The binder covered a largely hydrophobic surface of an orphan protein from Gammaproteobacteria, formed by a helix, the neighbouring strand and nearby loops. All structures and binding effects described here came from computational prediction, and none was measured at the bench.

Target: MELYKQEFGQNFDLGFDFKDHPYLIDKSWHNDQCPSFYFKVGEQYYVLWVDYADVEQREEDTPRYVIVEAINEGTSELPEVYAGGGKIVFECEGYTDLKLFLACSQQSHVTH

Starting nanobody (VHH): DVQLVESGGGLVQAGGSLRLSCAASGFTFSDAVMYWGRQAPGKGREWVSGIDPDGDSTAYASSVKGRFTISRDNAKNTLYLQMNNLKPEDTALYYCVKTEEIEDEDGDGITYINYWGQGTQVTVSS

A model of the two together, with the target as the first chain:
Amino acid sequence: MELYKQEFGQNFDLGFDFKDHPYLIDKSWHNDQCPSFYFKVGEQYYVLWVDYADVEQREEDTPRYVIVEAINEGTSELPEVYAGGGKIVFECEGYTDLKLFLACSQQSHVTH
Amino acid sequence: DVQLVESGGGLVQAGGSLRLSCAASGFTFSDAVMYWGRQAPGKGREWVSGIDPDGDSTAYASSVKGRFTISRDNAKNTLYLQMNNLKPEDTALYYCVKTEEIEDEDGDGITYINYWGQGTQVTVSS
């Protein structure tokens, strides 16, 4: 069972199919407000926070998806990724907008 | 072959406005997800704004939201970025980007291929 479901419930709805985004690494923890995932673009780490679809279940009046800059205090083999104090680089309510951002963050260059 | 040609950059004072254009060819523009990226001196590339194929969905980096507007004209194969209330930190080389999404047949995820133009320089003086 996926970590975010272990930490936040079997029926937690990310609003997207997690399998479509294998570069997201689940770091969810039940003492946080919602599930979280980290990913890397070049040398920079980021954390994606995924809040509840139902606004009434959210602890903050924030968009469902928030991406912040993060720091890896571990190694590349054993990452310890922390989002505390990081700059918000993107936020949105719907998966369509999240998908637009994630598409460009996963770099594969072909210049013509 | 994919060609993306940006224009409309220049030197502008803080608080000013510029409109960037990107002429696209070599693919079906109306089927493509498009976005603007930028690169400031000595920094990595940064996503700025994206738009879906029909223009119904747009998204913005937090640093530009409320100041920049992405749009497209599918009849002219042209992508636009209207930049208002420009700040010195917006100084960068701005790139038009075509994103191609490739889904793995086994359902293991999504692979992205990005095609970048040559860029147009925007310089915002304080």
């Amino acid at each position: 069972m996926e970590l975010y479901k272990q930490e936040f419930g079997q029926n937690f709805d990310l609003g997207f199919d997690f399998k479509d985004h294998p570069y997201l690494i689940d770091k969810s923890w039940h003492n946080d407000q919602c599930p979280s995932f980290y990913f890397k673009v070049g040398e920079q780490y980021y954390v994606l926070w995924v809040d509840y679809a139902d606004v009434e279940q959210r602890e903050e009046d924030t968009p469902r998806y928030v991406i912040v800059e993060a720091i890896n205090e571990g190694t590349s083999e054993l990452p310890e990724v922390y989002a505390g104090g990081g700059k918000i680089v993107f936020e949105c309510e719907g998966y369509t907008d999240l998908k637009l951002f994630l598409a460009c963050s996963q770099q594969s260059h072909v210049t013509h | 072959d994919v060609q993306l040609v940006e224009s409309g950059g220049g030197l502008v004072q803080a608080g000013g406005s510029l409109r960037l254009s990107c002429a696209a060819s070599g693919f079906t523009f109306s089927d493509a997800v498009m976005y603007w990226g930028r690169q400031a001196p000595g920094k990595g590339r940064e996503w700025v704004s994206g738009i879906d194929p029909d223009g119904d969905s747009t998204a913005y980096a937090s640093s530009v939201k409320g100041r920049f507007t992405i749009s497209r004209d599918n009849a002219k194969n042209t992508l636009y970025l209207q930049m208002n209330n420009l700040k010195p930190e917006d100084t960068a080389l701005y790139y038009c980007v075509k994103t191609e999404e490739i889904e793995d047949e086994d359902g293991d995820g999504i692979t992205y291929i990005n095609y970048w133009g040559q860029g147009t320089q925007v310089t915002v003086s304080s």

Residues were numbered sequentially along each chain, without an antibody numbering scheme. At the start, the binder's framework and CDR2 lay against target I88, V89, F90, D97 and F101. CDR1 met target L100 and C104, and CDR3 reached D20, K99, A103 and Q106. Below, edited residues belong to the binder and the residues they contact to the target. Each mutant was compared with the parent, meaning the best design up to that point.

## Mutant 1: D52Y

D52, in CDR2, only grazed target L100. When D52Y was introduced, predicted binding became much tighter, and the mutant became the parent. Y52 packed against T96 and L100 and hydrogen-bonded to the T96 backbone. Binder Y35 and N114 also gained backbone partners in target L100 and C104. The ring probably covered nonpolar helix surface that a short, charged side chain could not.

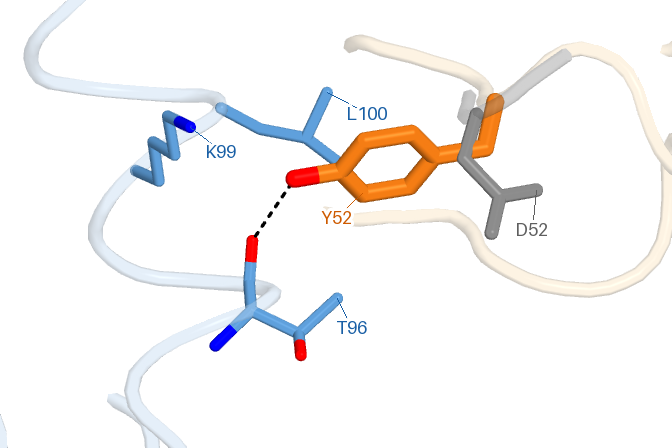
D52Y beside target T96, K99 and L100, with the old side chain in gray, the new one in orange and target residues in blue. Each close-up shows one of several predicted models, with close polar atoms joined by dashes; a bond that most other predictions lack is treated as absent in the text.

## Mutant 2: Y52Q+E101W

Y52 engaged target T96 and L100, while E101 in CDR3 formed a salt bridge with K99. Following Y52Q+E101W, the target was predicted to be bound far worse than by the parent. No reliable pose emerged. Losing either the ring or the charge pair could have been responsible.

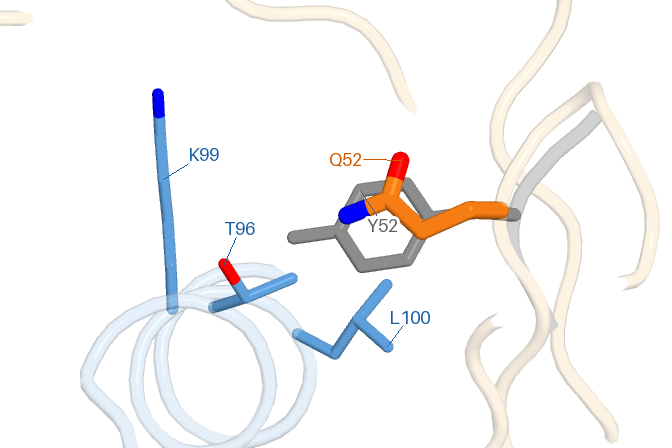
Y52Q with target T96, K99 and L100.

## Mutant 3: D108W+I110H

In CDR3, D108 lay at the margin of target K19 and P22, and I110 packed on D20 and shared a backbone hydrogen bond with it. Predicted affinity stayed about level, so the parent was kept. W108 packed on K19, but H110 scarcely reached D20, and binder N114 lost its backbone bond to target H109. Gains and losses may have cancelled.

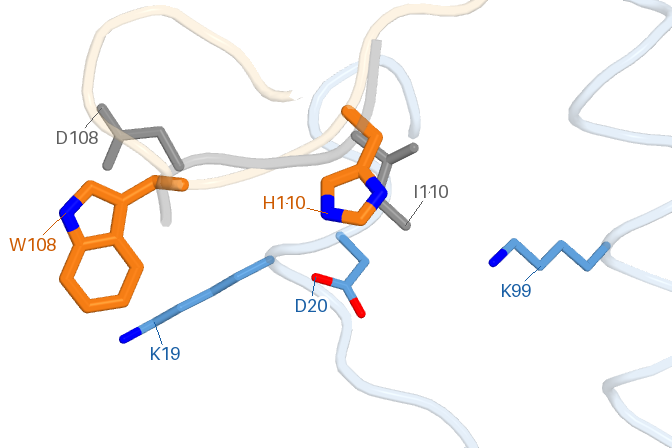
I110H and D108W with target K19, D20 and K99.

## Mutant 4: Y35I

Y35, in CDR1, packed on target L100 and C104 and hydrogen-bonded to the L100 backbone. Y35I made a tighter predicted binder than the parent and was carried forward. I35 kept only the C104 contact, which binder W116 now shared. The contacts alone did not explain the gain, although a smaller side chain may have let the helix settle more comfortably.

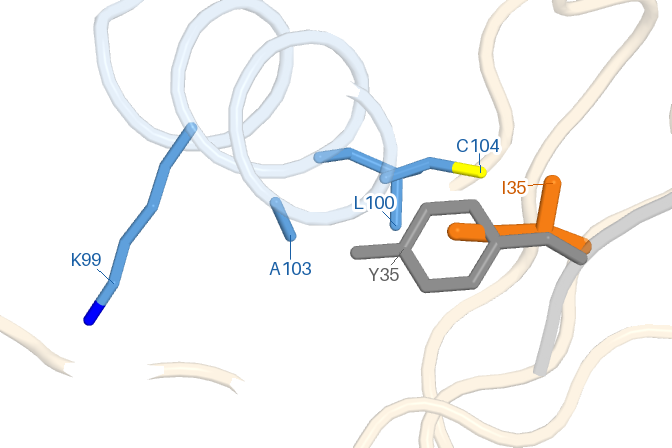
Y35I with target K99, L100, A103 and C104.

## Mutant 5: I113L

I113, in CDR3, had no consistent contact with the target. The I113L variant was expected to bind on par with the parent and was not retained. L113 merely brushed target V110. In this pose, exchanging one aliphatic isomer for another apparently mattered little.

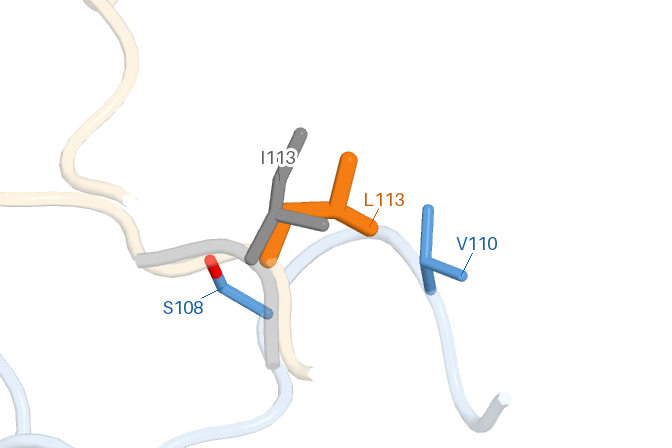
I113L with target S108 and V110.

## Mutant 6: T58S+A59P

In CDR2, T58 lightly touched target D97, and A59 packed on F90 and D97. With both edits introduced, modelled binding tightened, and the pair was adopted. S58 made no lasting contact, whereas P59 added L100 to its partners. Binder I113 gained target H109, and binder W116 lost C104. The proline ring plausibly filled the space between strand and helix, but this mutant did not separate the two edits.

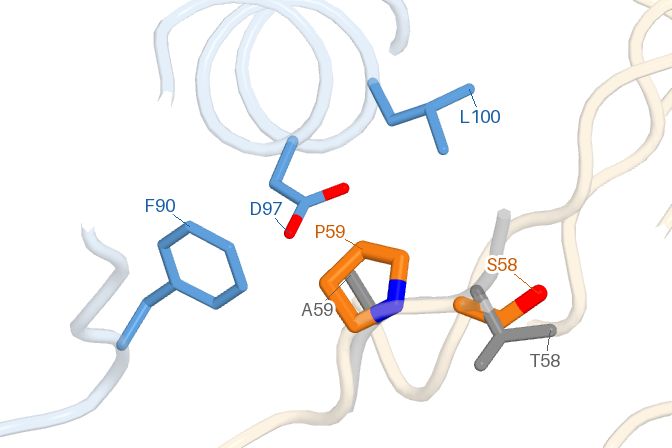
A59P and T58S with target F90, D97 and L100.

## Mutant 7: G109D

G109, in CDR3, skirted target K19, D20 and P22. After G109D, the target was predicted to be held less well, and the parent stood. D109 remained at the edge of K19 and P22, while binder I110 lost its backbone bond to D20. The new carboxylate may have been repelled by D20, or the loop may have needed glycine's flexibility.

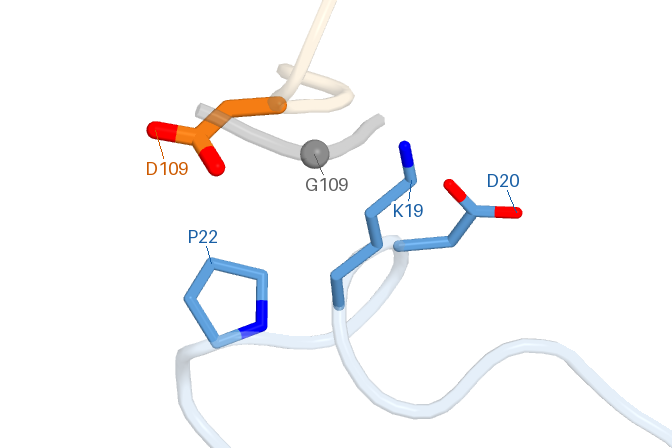
G109D with target K19, D20 and P22.

## Mutant 8: G50R+V97W+T99I+G109T

G50 in CDR2 grazed target L100. In CDR3, V97 packed on C104, T99 packed on A103, and G109 bordered K19, D20 and P22. Predicted affinity fell sharply, and the mutant was discarded. It could not be placed on the target with confidence. Arginine and tryptophan may have crowded the helix, but no single edit could be blamed.

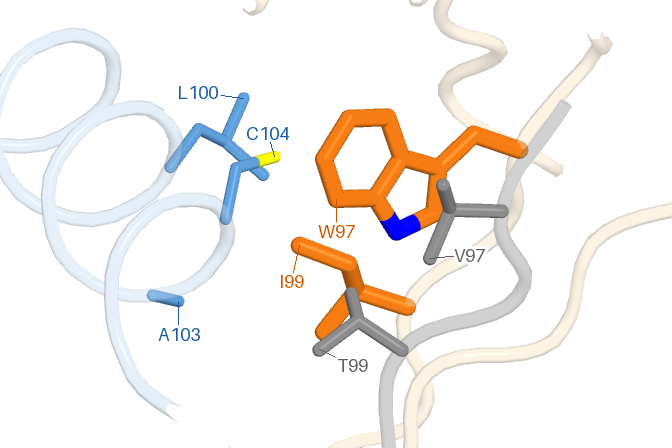
T99I and V97W with target L100, A103 and C104.

## Mutant 9: P59S

P59 rested on target F90, D97 and L100. P59S made a much looser predicted binder and was rejected. S59 kept F90 and D97 but lost L100, and several contacts around CDR3 rearranged. A small polar residue was probably a poor substitute for a rigid, nonpolar ring between two hydrophobic side chains.

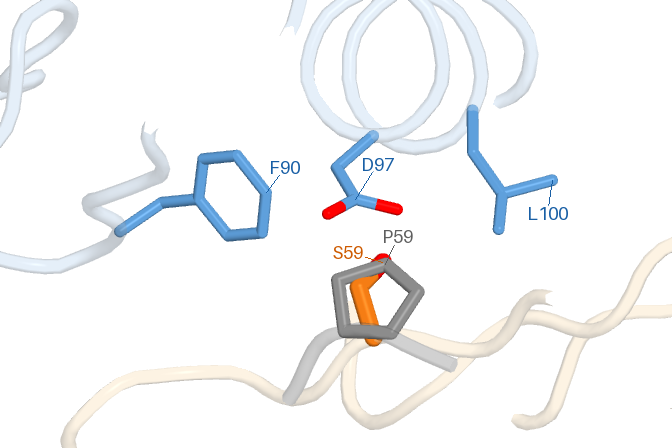
P59S with target F90, D97 and L100.

## Mutant 10: G50D+N114F

G50 lay just within reach of target L100. N114, in CDR3, packed on target S108 and hydrogen-bonded to the backbones of A103 and H109. The variant was expected to bind far more weakly than the parent, which was kept. No dependable pose was found. A charge beside L100 and the loss of the asparagine amide were both possible causes.

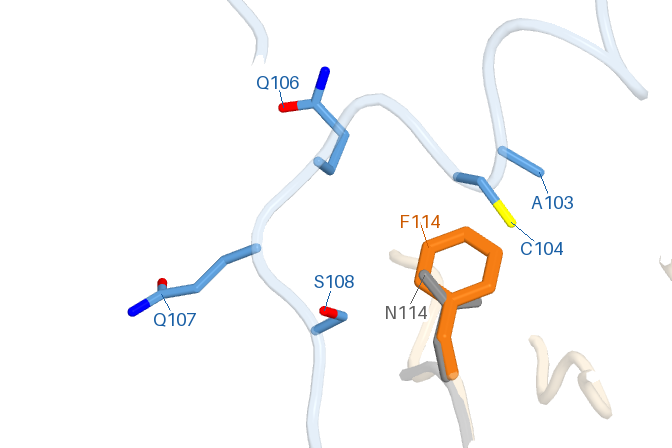
N114F with target A103, C104, Q106, Q107 and S108, the mutant superposed on the parent's pose.

## Mutant 11: I102V+D108S+I110Y+T111L

All four positions lay in CDR3. I102 and T111 had no regular contacts, D108 grazed target K19 and P22, and I110 held D20 through packing and a backbone bond. Introducing the set gave tighter predicted binding, and it became the parent.

The pose shifted. S108 formed a backbone hydrogen bond with K99, Y110 packed on D20 and Q106, and L111 covered K99 and L100, while V102 stayed out of contact. Binder Y52 gained target K99, but binder I35, Y112 and I113 lost C104, A103 and H109, respectively. Better coverage of the helix presumably outweighed these losses and the approach of binder D104 to the like-charged target D17 and D20. Individual contributions were not resolved.

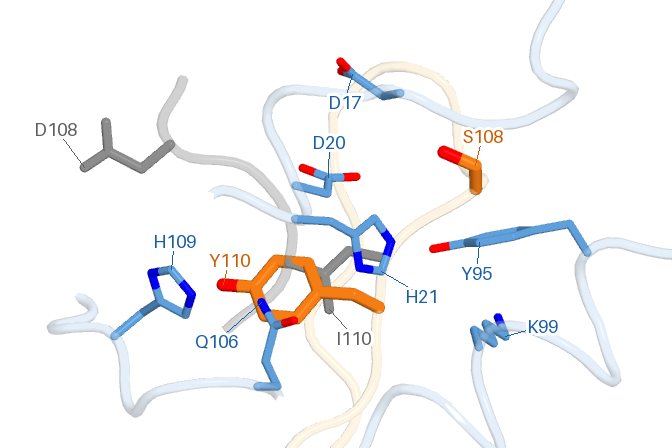
I110Y and D108S with target D17, D20, H21, Y95, K99, Q106 and H109, the earlier binder superposed on the new pose.

## Mutant 12: I51Y

I51, in CDR2, made only glancing contact with target L100. Following I51Y, the target was predicted to be bound far worse, and the edit was dropped. The mutant had no well-defined pose. This position usually points into the nanobody core, so a tyrosine may have distorted the loop carrying binder Y52.

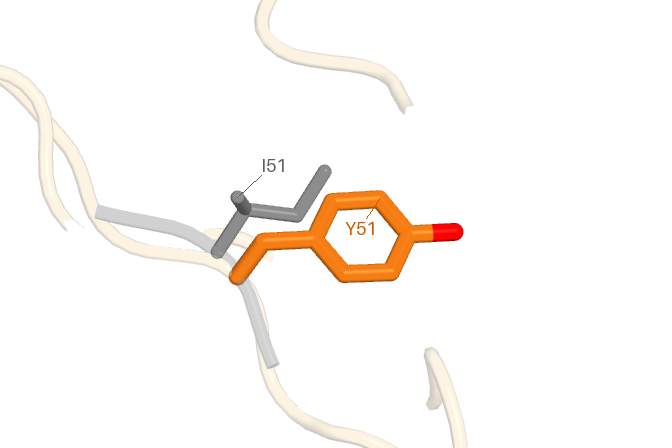
I51Y, with no target residue near enough to be drawn.

## Mutant 13: I113M

In the current parent, I113 packed on target A103 and C104. Computed affinity dropped steeply with I113M, so isoleucine stayed. M113 touched C104 and Q107, leaving A103 to binder L111. Binder W47 lost its hydrogen bond to the target L100 backbone, and binder Y52 lost K99. Now that this position lay against the helix, it seemed to need a compact, branched shape.

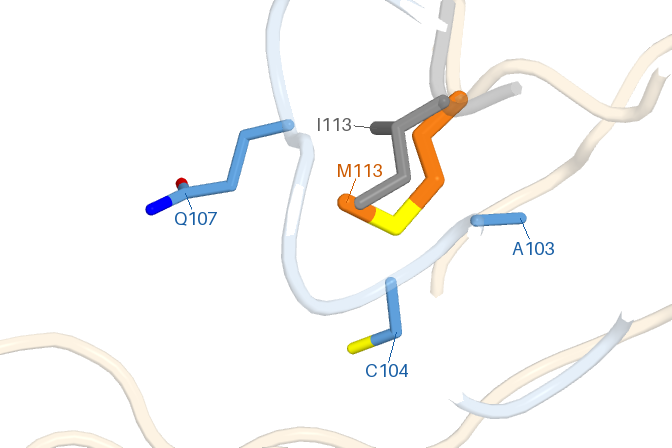
I113M with target A103, C104 and Q107.

## Mutant 14: G50P

G50 again sat at the fringe of target L100. G50P made the binder far looser in the prediction and was set aside. No credible complex was obtained. Proline may have disrupted the strand leading into CDR2. Since the arginine and aspartate mutants had also lacked a pose, there may simply have been no room for these side chains.

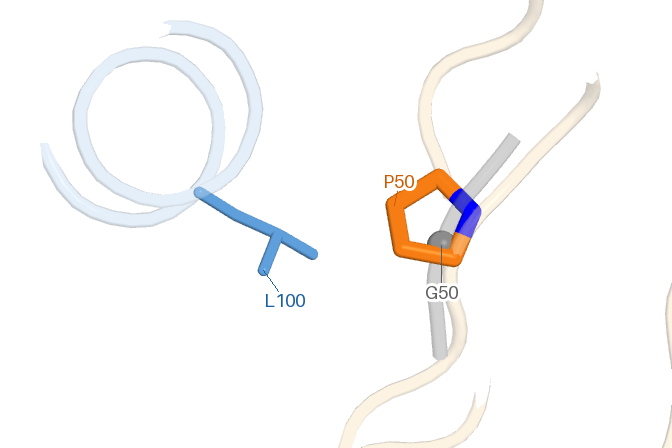
G50P with target L100.

## Mutant 15: Y52S+Y110L

Y52 packed on target T96, K99 and L100 and bonded to the T96 backbone, while Y110 spanned D20 and Q106. This variant was expected to bind much more weakly than the parent and was not kept. The pose moved, leaving S52 barely on L100. L110 packed on D20 and formed a backbone bond with it but missed Q106, and binder S108 lost its bond to K99. Removal of either ring could have contributed.

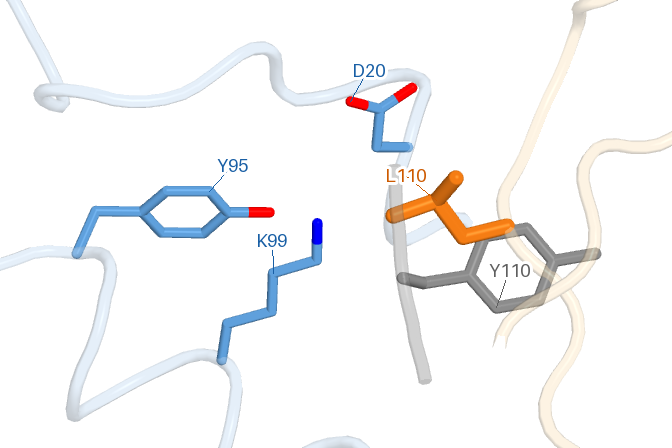
Y110L with target D20, Y95 and K99, the parent superposed on the mutant's pose.

## Mutant 16: Y110W

Y110 bridged target D20 and Q106. When Y110W was introduced, predicted binding loosened greatly, and tyrosine was retained. In an altered pose, W110 packed only on D20. Binder I35 and Y112 regained target C104 and A103, but binder Y52 lost K99. Aromatic character alone appeared insufficient, perhaps because the bulkier indole could not sit where the phenol had.

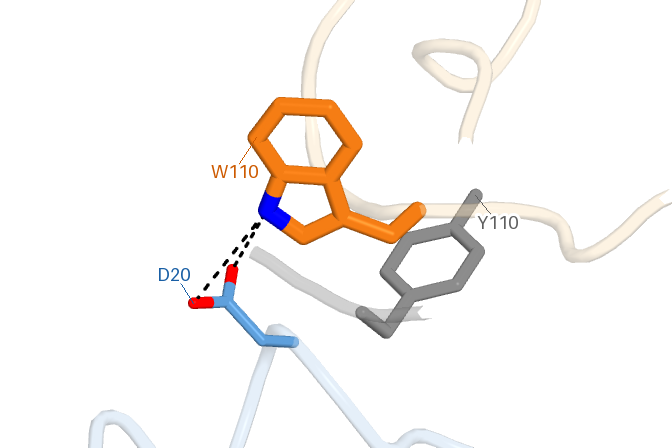
Y110W with target D20, the parent superposed on the mutant's pose.

## Mutant 17: Y52D

Y52 covered target T96, K99 and L100 and hydrogen-bonded to the T96 backbone. With the original aspartate restored, the target was predicted to be bound far worse, and the parent remained. D52 hardly touched L100, the pose shifted, and binder S108 lost its bond to K99. A new hydrogen bond from binder S57 to target D97 did not compensate, suggesting that the tyrosine still anchored the remodelled interface.

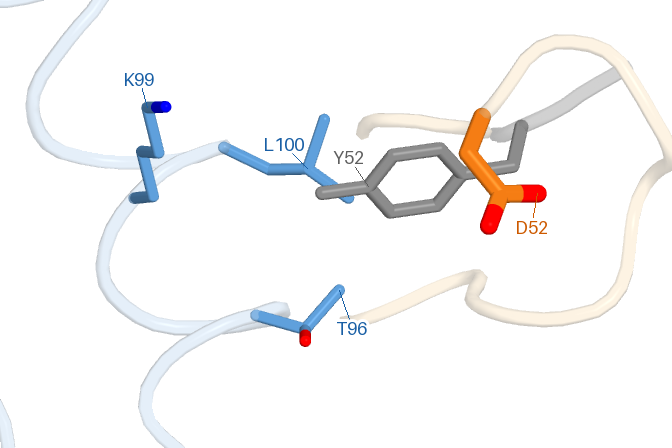
Y52D with target T96, K99 and L100.

## Mutant 18: P59A

P59 contacted target F90, D97 and L100. Predicted affinity was far lower for P59A, which was not adopted. Like serine, alanine kept F90 and D97 but missed L100. Binder Y52 and S108 also lost contacts with target K99, and binder I113 lost A103. Because alanine is nonpolar, proline's advantage probably lay in its shape and rigidity.

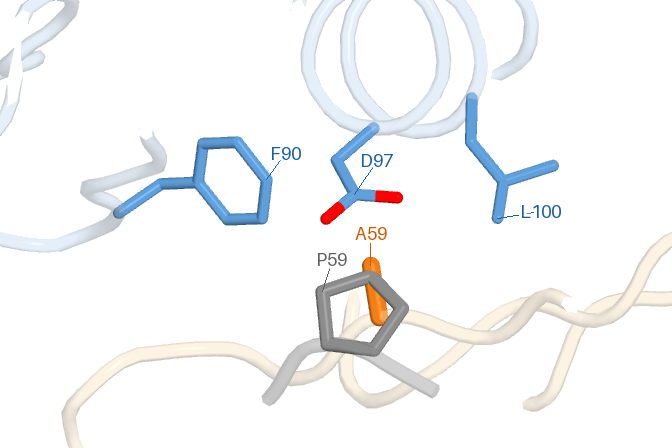
P59A with target F90, D97 and L100.

## Final design and target preferences

The best design was mutant 11, which carried Y35I+D52Y+T58S+A59P+I102V+D108S+I110Y+T111L relative to the start. It was predicted to bind far better than the starting nanobody, with a confidently modelled interface.

Final nanobody: DVQLVESGGGLVQAGGSLRLSCAASGFTFSDAVMIWGRQAPGKGREWVSGIYPDGDSSPYASSVKGRFTISRDNAKNTLYLQMNNLKPEDTALYYCVKTEEVEDEDGSGYLYINYWGQGTQVTVSS

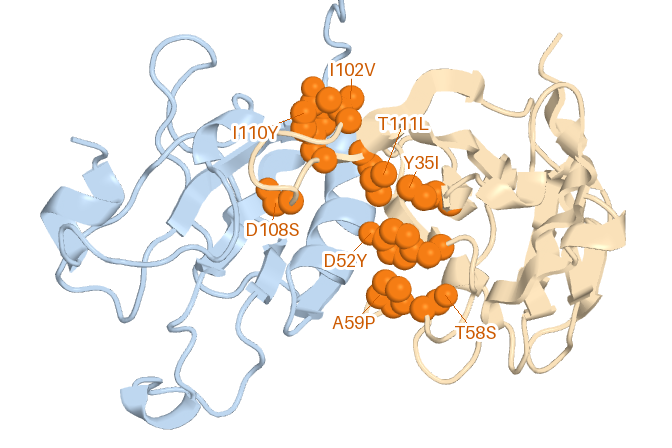
The final complex, with the target in pale blue, the binder in pale orange and side chains that differ from the start as orange spheres.

The predictions favored close, mostly nonpolar coverage of the target helix around L100, which binder I35, W47, Y52, P59 and L111 all contacted. Single edits gave the clearest support to tyrosine at 52 for packing and a bond to the T96 backbone, proline at 59 between F90 and L100, tyrosine at 110 across D20 and Q106, and isoleucine at 113 against A103 and C104. At 35, isoleucine was preferred to tyrosine.

Binder W47 on target F90, L100, F101 and C104, binder S62 on the strand at I88 and V89, and the salt bridge from binder E101 to target K99 persisted in the final model, although none was tested alone. Neither was the value of removing binder D104 or D106, which remained near like charges on the target.

The predictions argued against replacing binder G50, enlarging I51 or placing an acid at 109. They also disfavored aspartate at 52, serine or alanine at 59, tryptophan at 110 and methionine at 113. At the last three positions, even a chemically similar side chain was not enough, so the models appeared to favor an exact fit over added bulk.